Engineer: The target is a PDZ domain-containing protein from Deuterostomia, and the binder is an 89-residue minibinder.
Target sequence: MDSFKVVLEGPAPWGFRLQGGKDFNVPLSISRLTPGGKAAQAGVSVGDWVLSIDGENAGGLTHIEAQNKIRACGERLSLGLSRAQPPQSKPQKLH
Starting binder sequence: SMSLYERMVEFIVKVMRKVAKKDPSALPFIEEFKELAKRVLDEGSEDAKRELLELAERVERRLRRHRGDKDLQNLLQYIRLAAGRTPEL

Co-folded model of the target and the binder:
């Protein structure tokens, strides 16, 4: 498991879209990246789990709350991310 | 097991029911939403996605006296999400 933090310098757009959230009982994650956007340049990847937004644990946020929290960021957005091993798969699925 | 889209649809129906308790004129939209969402899930229908966006507009107009209501505002965003409309952040 690779847990890491990215800091994006403002202003928005940060260059990504979200999926999931507490309201759906699904982890919040990056669903799309804008090519050449700030998130892509910072090394964010599609499928990264969003663990925190500006230091706040994102596990308790609904989809809309997460969007709103990100929109409230002005000059700087801090994301705690995790890049997991292939989930749901047996350890040997690709071998 | 339930797909991510199916989980979203189930949740949106719950929000629609909360809105309909406040205003029963919202009740007919629930079945329409389910039908459109099924077409998106089963076929990826671009027509169904467009119709979901039109549904959101009709819900907003029908329930405009409730425009300050948080459940309604959330519902409109969720219907657009089911149509594949996520905002760039």
């Amino acid at each position: 498991m690779d847990s890491f933090k990215v800091v994006l310098e403002g202003p928005a757009p940060w260059g990504f879209r979200l999926q999931g959230g507490k309201d759906f009982n699904v982890p919040l994650s990056i669903s799309r990246l804008t090519p050449g956007g700030k998130a892509a340049q910072a090394g964010v990847s599609v499928g990264d789990w969003v663990l925190s937004i500006d230091g706040e644990n994102a596990g308790g946020l609904t989809h809309i709350e997460a969007q709103n929290k990100i929109r409230a960021c002005g000059e700087r957005l801090s994301l705690g991310l995790s890049r997991a091993q292939p989930p749901q798969s047996k350890p040997q699925k690709l071998h | 097991s339930m797909s991510l889209y199916e989980r979203m649809v189930e949740f949106i129906v719950k929000v629609m029911r909360k809105v309909a308790k406040k205003d029963p004129s919202a009740l007919p939209f629930i079945e329409e939403f389910k039908e459109l969402a099924k077409r998106v899930l089963d076929e990826g229908s671009e027509d169904a996605k467009r119709e979901l966006l039109e549904l959101a507009e009709r819900v907003e107009r029908r329930l405009r006296r409730h425009r300050g209501d948080k459940d309604l505002q959330n519902l409109l965003q969720y219907i657009r999400l089911a149509a594949g409309r996520t905002p760039e952040l």
The structures and rankings discussed here are all computed predictions; nothing has been measured.

Engineer: The first trial combines three mutations in the binder: methionine 8 to leucine in helix 1, tyrosine 78 to arginine in helix 4, and leucine 89 to glutamine at the chain's last position. What do the original residues touch?

Analyst: Met8 rests on the target's Phe24. Tyr78 hydrogen-bonds to the target's Asp23 and also contacts Phe24 and Ile64. Leu89 pairs its backbone with Trp14, Gly15 and Phe16 while its side chain sits among Phe16, Leu18, Gln67, Ile70 and Arg71. The triple mutant is predicted to rank far worse, so the start remains the current lead. Its predicted pose is too uncertain to read new contacts. One plausible cost is placing polar glutamine in a largely nonpolar pocket, but the trial cannot separate the three changes.

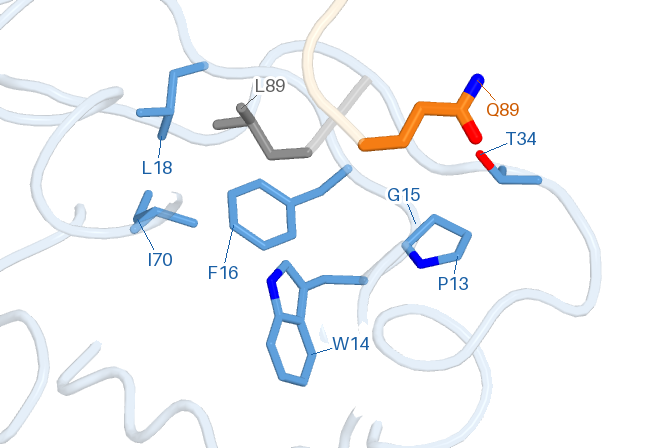
Leucine 89 to glutamine, with the old side chain in gray, the new one in orange and target residues including Phe16, Leu18 and Ile70 in blue. Throughout, dashed lines are the polar contacts of just the one model drawn; some don't hold up in repeat predictions, and the text doesn't count them.

Engineer: Next, from the same lead, come phenylalanine 11 to leucine in helix 1, leucine 81 to phenylalanine in helix 4, and leucine 89 to glutamate.

Analyst: Phe11 lies against the target's Asp23 and Phe24, Leu81 against Phe24 and His63, and Leu89 fills the pocket just described. Together the mutations rank far worse in the predictions, and none is kept. Again the model gives no dependable contacts. A charged glutamate among Phe16, Leu18 and Ile70 is probably unfavorable, though the other two mutations may share the blame.

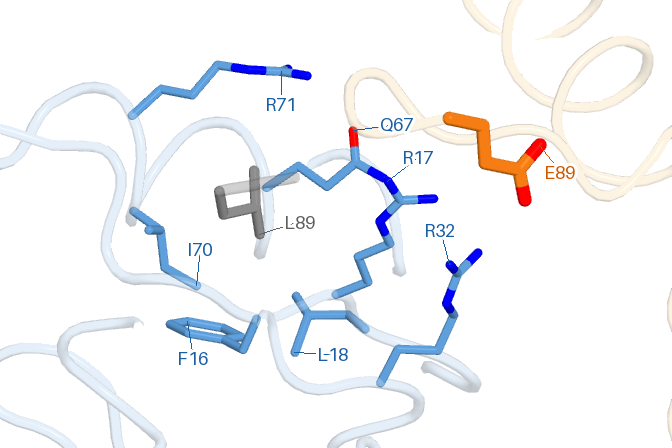
Leucine 89 to glutamate, laid onto the earlier design's pose, near the target's Phe16, Leu18, Gln67, Ile70 and Arg71.

Engineer: Now a single mutation: leucine 81 to asparagine. This is the helix 4 residue beside Phe24 and His63. Does it tolerate a polar side chain?

Analyst: The mutant ranks worse than the current lead, so leucine stays. The modelled interface is not settled enough to show what Asn81 touches. Since nothing else changes, the predicted loss belongs to this mutation, and the likely reason is that a smaller, polar side chain gives up nonpolar contact with Phe24.

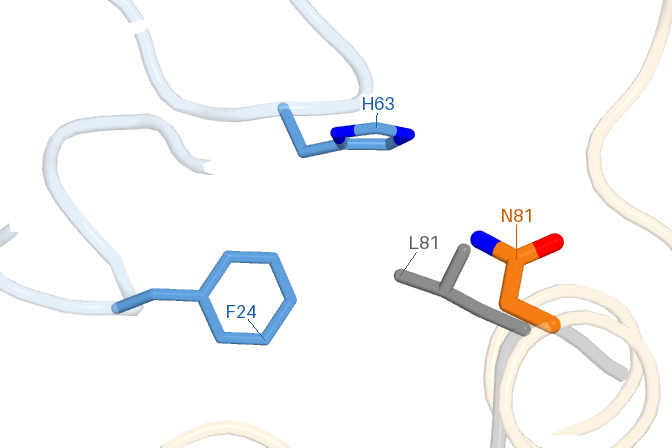
Leucine 81 to asparagine, beside the target's Phe24 and His63.

Engineer: Methionine 8 to valine is the next trial, also alone. Met8 touches only Phe24 on the target. Does the shorter side chain matter?

Analyst: Hardly: the predicted ranking is about level with the lead, which is left unchanged. Val8 still contacts Phe24. Both side chains are nonpolar, which may be enough for this spot.

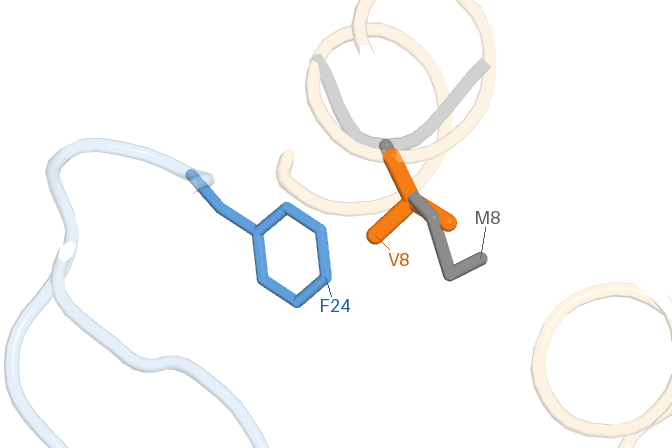
Methionine 8 to valine, facing the target's Phe24.

Engineer: The following trial joins leucine 4 to glutamine in helix 1, glutamine 77 to phenylalanine in helix 4, and glutamate 88 to arginine in the end loop. What is at stake?

Analyst: Leu4 sits on the target's Gln19 and Val26, and Gln77 on Ile64. Glu88 contacts Pro13 and Gly15 and hydrogen-bonds to Thr34. The combination ranks worse, and the current lead stands. No reliable new contacts can be read. Swapping nonpolar Leu4 for glutamine beside Val26 may contribute, but nothing here isolates it.

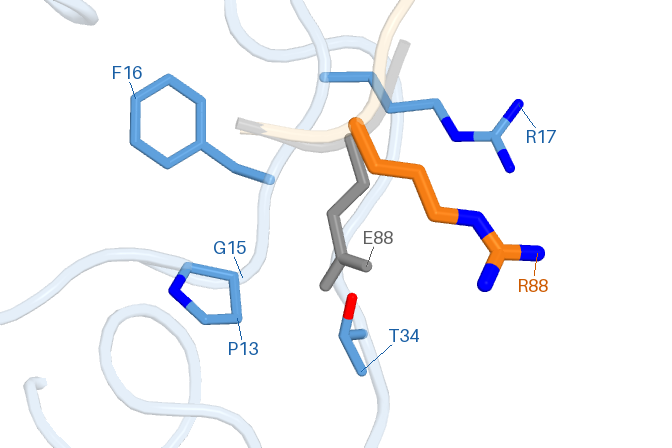
Glutamate 88 to arginine, near the target's Pro13, Gly15, Arg17 and Thr34.

Engineer: Take position 77 by itself, then: glutamine 77 to glutamate. The old residue rests on the target's Ile64. Does a negative charge help?

Analyst: Not noticeably. The modelled interaction comes out about as strong as before, and Gln77 is retained. Glu77 keeps its contact with Ile64 and gains a salt bridge with the target's Arg71, but Leu89 loses its own contact with Arg71. That exchange may explain the near tie.

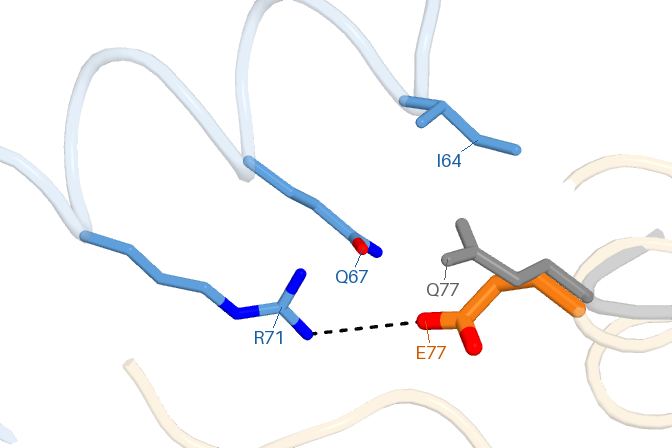
Glutamine 77 to glutamate, near the target's Ile64, Gln67 and Arg71.

Engineer: Next is phenylalanine 11 to histidine. Phe11 lies on the target's Asp23 and Phe24. What does a more polar ring do there?

Analyst: The modelled interaction gets stronger, and His11 enters the current lead. The listed contacts are the same two residues as before, so they do not explain the gain. A plausible inference is that histidine keeps an aromatic ring for Phe24 while its polarity suits the charged Asp23.

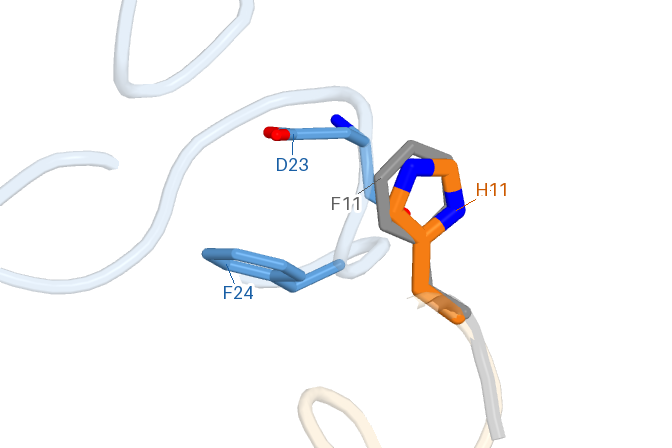
Phenylalanine 11 to histidine, beside the target's Asp23 and Phe24.

Engineer: With His11 in place, the next mutation is threonine 86 to aspartate, in the loop near the chain end. What does Thr86 do?

Analyst: Its backbone hydrogen-bonds to the target's Arg17, and it also packs against that residue. The aspartate version ranks better and becomes the current lead. The backbone hydrogen bond is no longer listed, yet Asp86 stays against Arg17. Opposite charges probably favor this pairing.

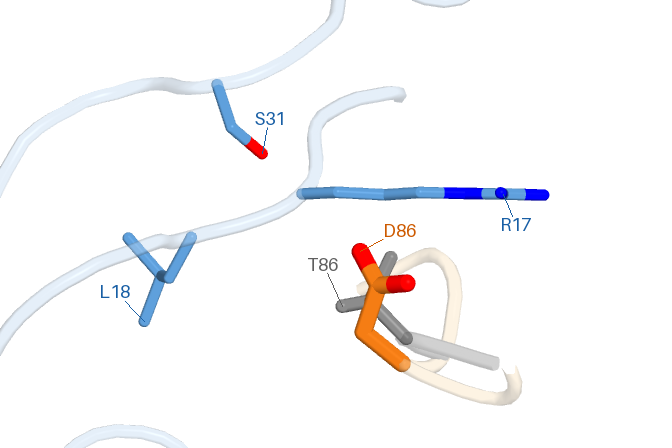
Threonine 86 to aspartate, near the target's Arg17, Leu18 and Ser31.

Engineer: Both new positions are now changed again: histidine 11 to arginine and aspartate 86 to tyrosine, along with proline 87 to serine.

Analyst: His11 touches Asp23 and Phe24, Asp86 touches Arg17, and Pro87 touches Gln67, all on the target. This trio ranks far worse in the predictions, so His11, Asp86 and Pro87 stay. The new contacts cannot be read with confidence. Losing the negative charge facing Arg17 may hurt, as may losing the ring at position 11, but the trial does not divide the effect.

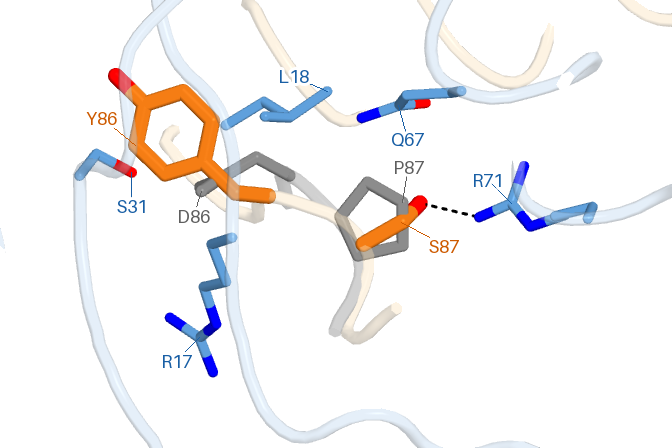
Aspartate 86 to tyrosine and proline 87 to serine, near the target's Arg17, Leu18 and Gln67.

Engineer: Now arginine 7 to lysine in helix 1, glutamate 88 to valine, and leucine 89 to isoleucine. These look milder on paper. What do the old residues contribute?

Analyst: Arg7 makes only slight contact with the target's Phe24, Asn25 and Val26. Glu88 sits on Gly15 and hydrogen-bonds to Thr34, and Leu89 holds its backbone pairing and its pocket. The triple mutant ranks lower, and the lead is unchanged. Lys7 contacts Val26, and Val88 contacts Gly15 and Arg17 but loses the hydrogen bond to Thr34. Ile89 keeps the backbone pairing but loses side-chain contact with Phe16 and Arg71. Isoleucine's different shape may fill the pocket less well, though the mutations are not separated.

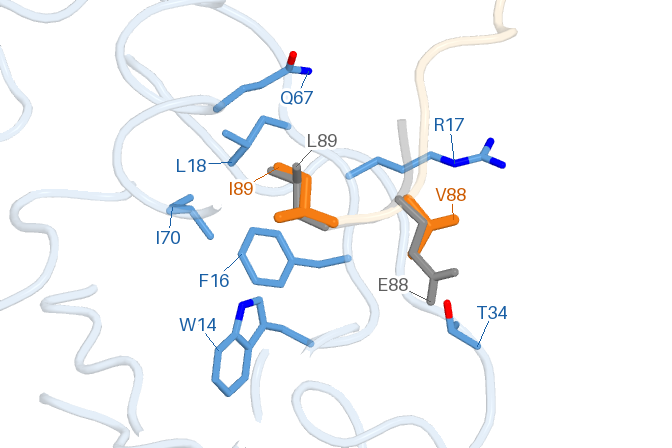
Glutamate 88 to valine and leucine 89 to isoleucine, near the target's Phe16, Arg17, Thr34 and Ile70.

Engineer: Another trio follows: leucine 4 to valine, arginine 67 to methionine in a loop, and leucine 81 to methionine.

Analyst: In the current lead, Leu4 touches the target's Gln19, Phe24 and Val26, Leu81 touches His63, and Arg67 has no steady target contact. The new version ranks far better, and all three mutations are carried forward. Val4 keeps only Gln19, while Met81 stays on His63. Nearby, Gln77 gains a hydrogen bond to Gln67, and Tyr78 gains contact with His63 and a hydrogen bond to the backbone of Ile64. These gains in helix 4 may account for part of the improvement, but no single mutation can be credited.

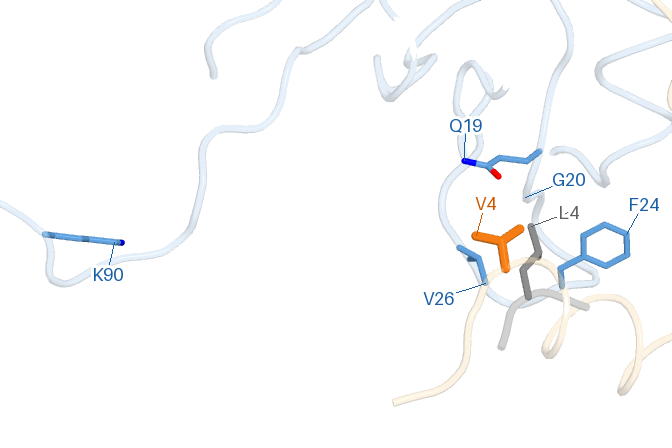
Leucine 4 to valine, near the target's Gln19, Phe24 and Val26.

Engineer: From that lead, the next trial makes arginine 7 to lysine, tyrosine 78 to arginine, and leucine 89 to phenylalanine. What could be lost?

Analyst: Arg7 rests on the target's Val26. Tyr78 now reaches Asp23, Phe24, His63 and Ile64, with hydrogen bonds to Asp23 and to the backbone of Ile64. Leu89 still occupies its pocket. The predicted ranking falls far below the lead, and nothing is kept. The pose is too doubtful to describe. A positive arginine could still attract Asp23, but it lacks tyrosine's ring, which may matter beside Phe24. Phenylalanine 89 is not tested on its own.

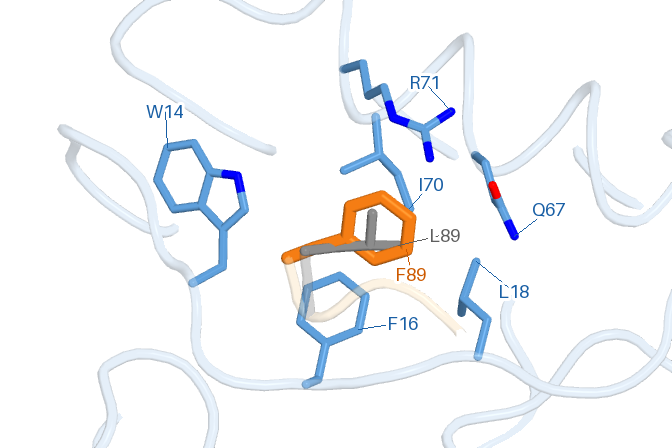
Leucine 89 to phenylalanine, near the target's Trp14, Phe16, Leu18 and Ile70.

Engineer: What about tyrosine at that end position? This trial has leucine 89 to tyrosine, glutamine 77 to glutamate, and lysine 18 to arginine in helix 1.

Analyst: Leu89 has the contacts already described, Gln77 touches Ile64 and hydrogen-bonds to Gln67, and Lys18 has no steady target contact. The trio ranks better and becomes the current lead. Tyr89 retains the backbone pairing and most of the pocket, losing Arg71 but adding a hydrogen bond to Gln67. Glu77 holds its predecessor's contacts. Asp86 now forms a salt bridge with Arg17, and Val4 regains Val26, while Pro87 and Glu88 lose some packing. Tyrosine's mix of ring and polar group may suit a pocket lined by both nonpolar residues and Gln67, but the gain belongs to the set.

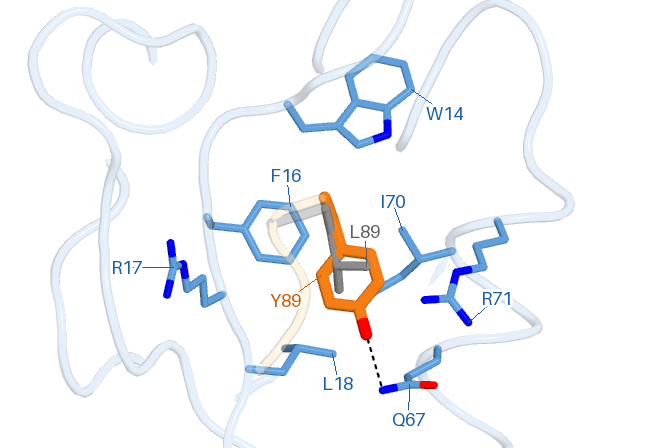
Leucine 89 to tyrosine, near the target's Phe16, Leu18, Gln67, Ile70 and Arg71.

Engineer: Now methionine 81 to lysine, alone. Met81 packs against the target's His63. Could a longer, charged side chain find more partners?

Analyst: It does find them, yet the modelled interaction gets weaker, and Met81 stays. Lys81 still packs on His63 and adds hydrogen bonds to His63 and Gln67. Elsewhere, the salt bridge between Asp86 and Arg17 disappears. That loss, or the cost of burying a charge, may outweigh the new bonds.

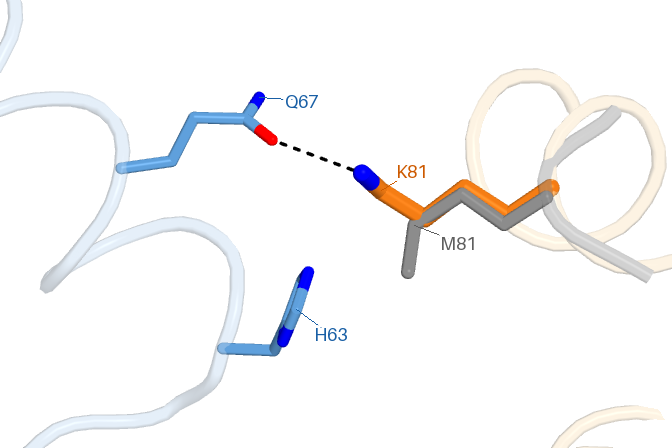
Methionine 81 to lysine, near the target's His63 and Gln67.

Engineer: The next set is methionine 8 to glutamate, asparagine 74 to histidine in helix 4, and tyrosine 78 to lysine.

Analyst: Met8 contacts Phe24, Asn74 contacts Ile64, and Tyr78 has its broad set of contacts around Asp23, Phe24, His63 and Ile64. The predictions rank this combination far worse, leaving the lead as it was. No trustworthy contacts emerge. Putting a charge at position 8 against nonpolar Phe24 and removing the ring at 78 are both plausible causes, unresolved here.

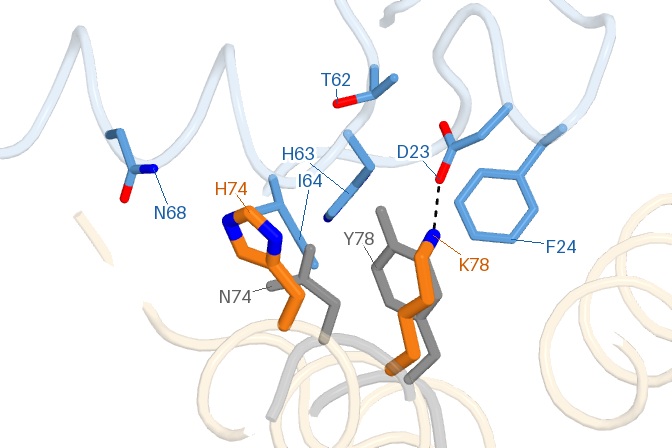
Asparagine 74 to histidine and tyrosine 78 to lysine, near the target's Asp23, Phe24, His63 and Ile64.

Engineer: Then arginine 7 to valine, glutamate 77 to isoleucine, and methionine 81 to tyrosine. This leans toward nonpolar side chains. What happens?

Analyst: Arg7 touches the target's Phe24 and Val26, Glu77 touches Ile64 and hydrogen-bonds to Gln67, and Met81 lies on His63. The mutant ranks far lower, so all three old residues remain. Val7 keeps Val26 but loses Phe24, and Ile77 keeps Ile64 but loses Gln67. Tyr81 stays on His63 and hydrogen-bonds to Gln67. Contacts from Val4, Asn74 and Tyr78 also drop out. The scattered losses fit a weaker modelled interface, but don't single out a culprit.

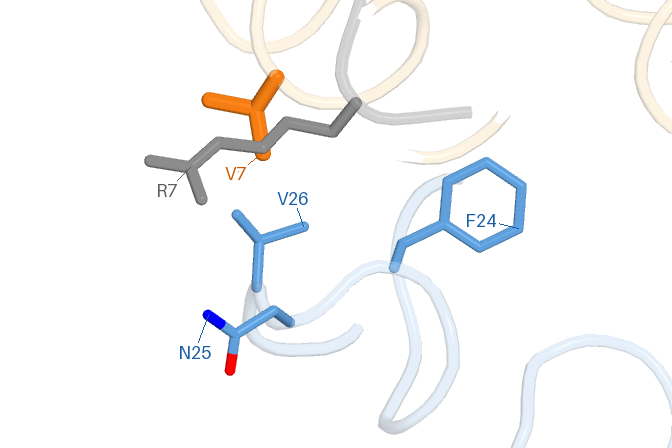
Arginine 7 to valine, near the target's Phe24, Asn25 and Val26.

Engineer: And glutamate 77 to alanine, tyrosine 78 to methionine, and tyrosine 89 to phenylalanine?

Analyst: Glu77 and Tyr78 hold the contacts just discussed, and Tyr89 combines backbone pairing, pocket contacts and a hydrogen bond to Gln67. This version ranks far worse, and the lead does not change. The predicted pose is unclear. All three mutations remove polar groups that form hydrogen bonds in the lead, which probably matters, though their shares are unknown.

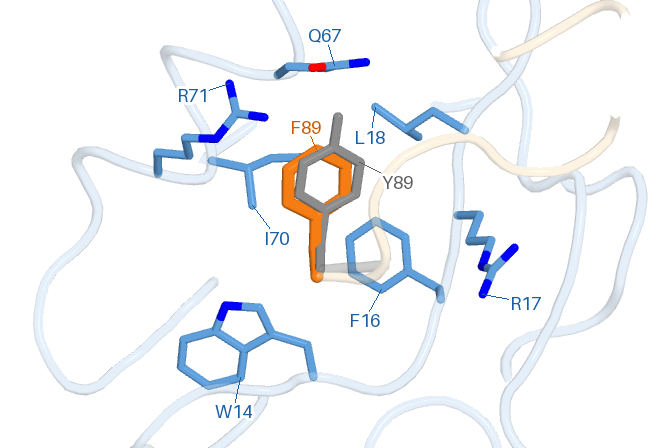
Tyrosine 89 to phenylalanine, near the target's Phe16, Leu18, Gln67 and Ile70.

Engineer: Which design comes out best overall, and what does it carry?

Analyst: The best is the lead set by the trial that brought in Tyr89. Relative to the start it has Val4, His11, Arg18, Met67, Glu77, Met81, Asp86 and Tyr89, and it is predicted to rank far better.
Final binder sequence: SMSVYERMVEHIVKVMRRVAKKDPSALPFIEEFKELAKRVLDEGSEDAKRELLELAERVERRLRRHMGDKDLQNLLEYIRMAAGRDPEY

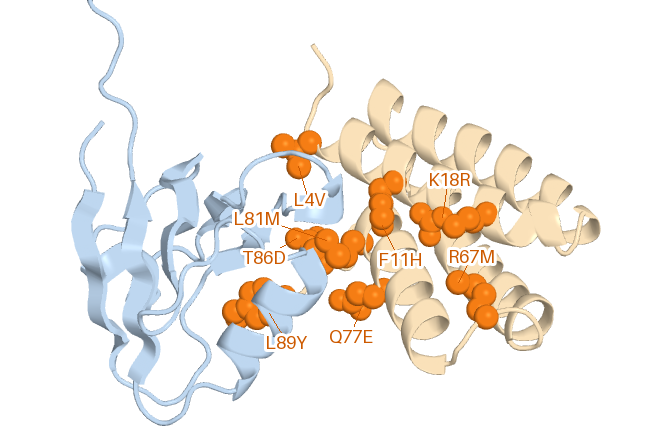
The whole final complex, with the target pale blue, the binder pale orange and the side chains that differ from the start shown as orange spheres.

Engineer: So what does this target want from a binder?

Analyst: The predictions favor a chain end that pairs its backbone with Trp14, Gly15 and Phe16 and fills the neighboring pocket. Leucine serves there, and tyrosine appears in the best design. Glutamine, glutamate, isoleucine and phenylalanine appear only in losing combinations, so the case against each is suggestive.

Around Asp23 and Phe24, position 11 favors histidine over phenylalanine, the clearest gain in helix 1. Tyrosine is the safest choice at 78: all four trials that replace it rank far worse, always with other mutations present. Position 8 accepts methionine or valine, so a modest nonpolar side chain seems sufficient.

Beside His63, position 81 favors a flexible nonpolar residue. Asparagine and lysine each lose when tested alone, the latter despite extra hydrogen bonds. Position 77 can be glutamine or glutamate near Ile64 and Gln67; nonpolar replacements appear only in losing sets.

Near Arg17, aspartate at 86 is favored on its own evidence. Glutamate 88, which can hydrogen-bond to Thr34, is worth keeping, though its replacements are never isolated. Valine at 4 belongs to a much better set, without proof that it drives the gain.

The broader caution is to avoid placing charge or polarity against the nonpolar patches merely to add a hydrogen bond, and to test mutations singly when the reason for a change matters.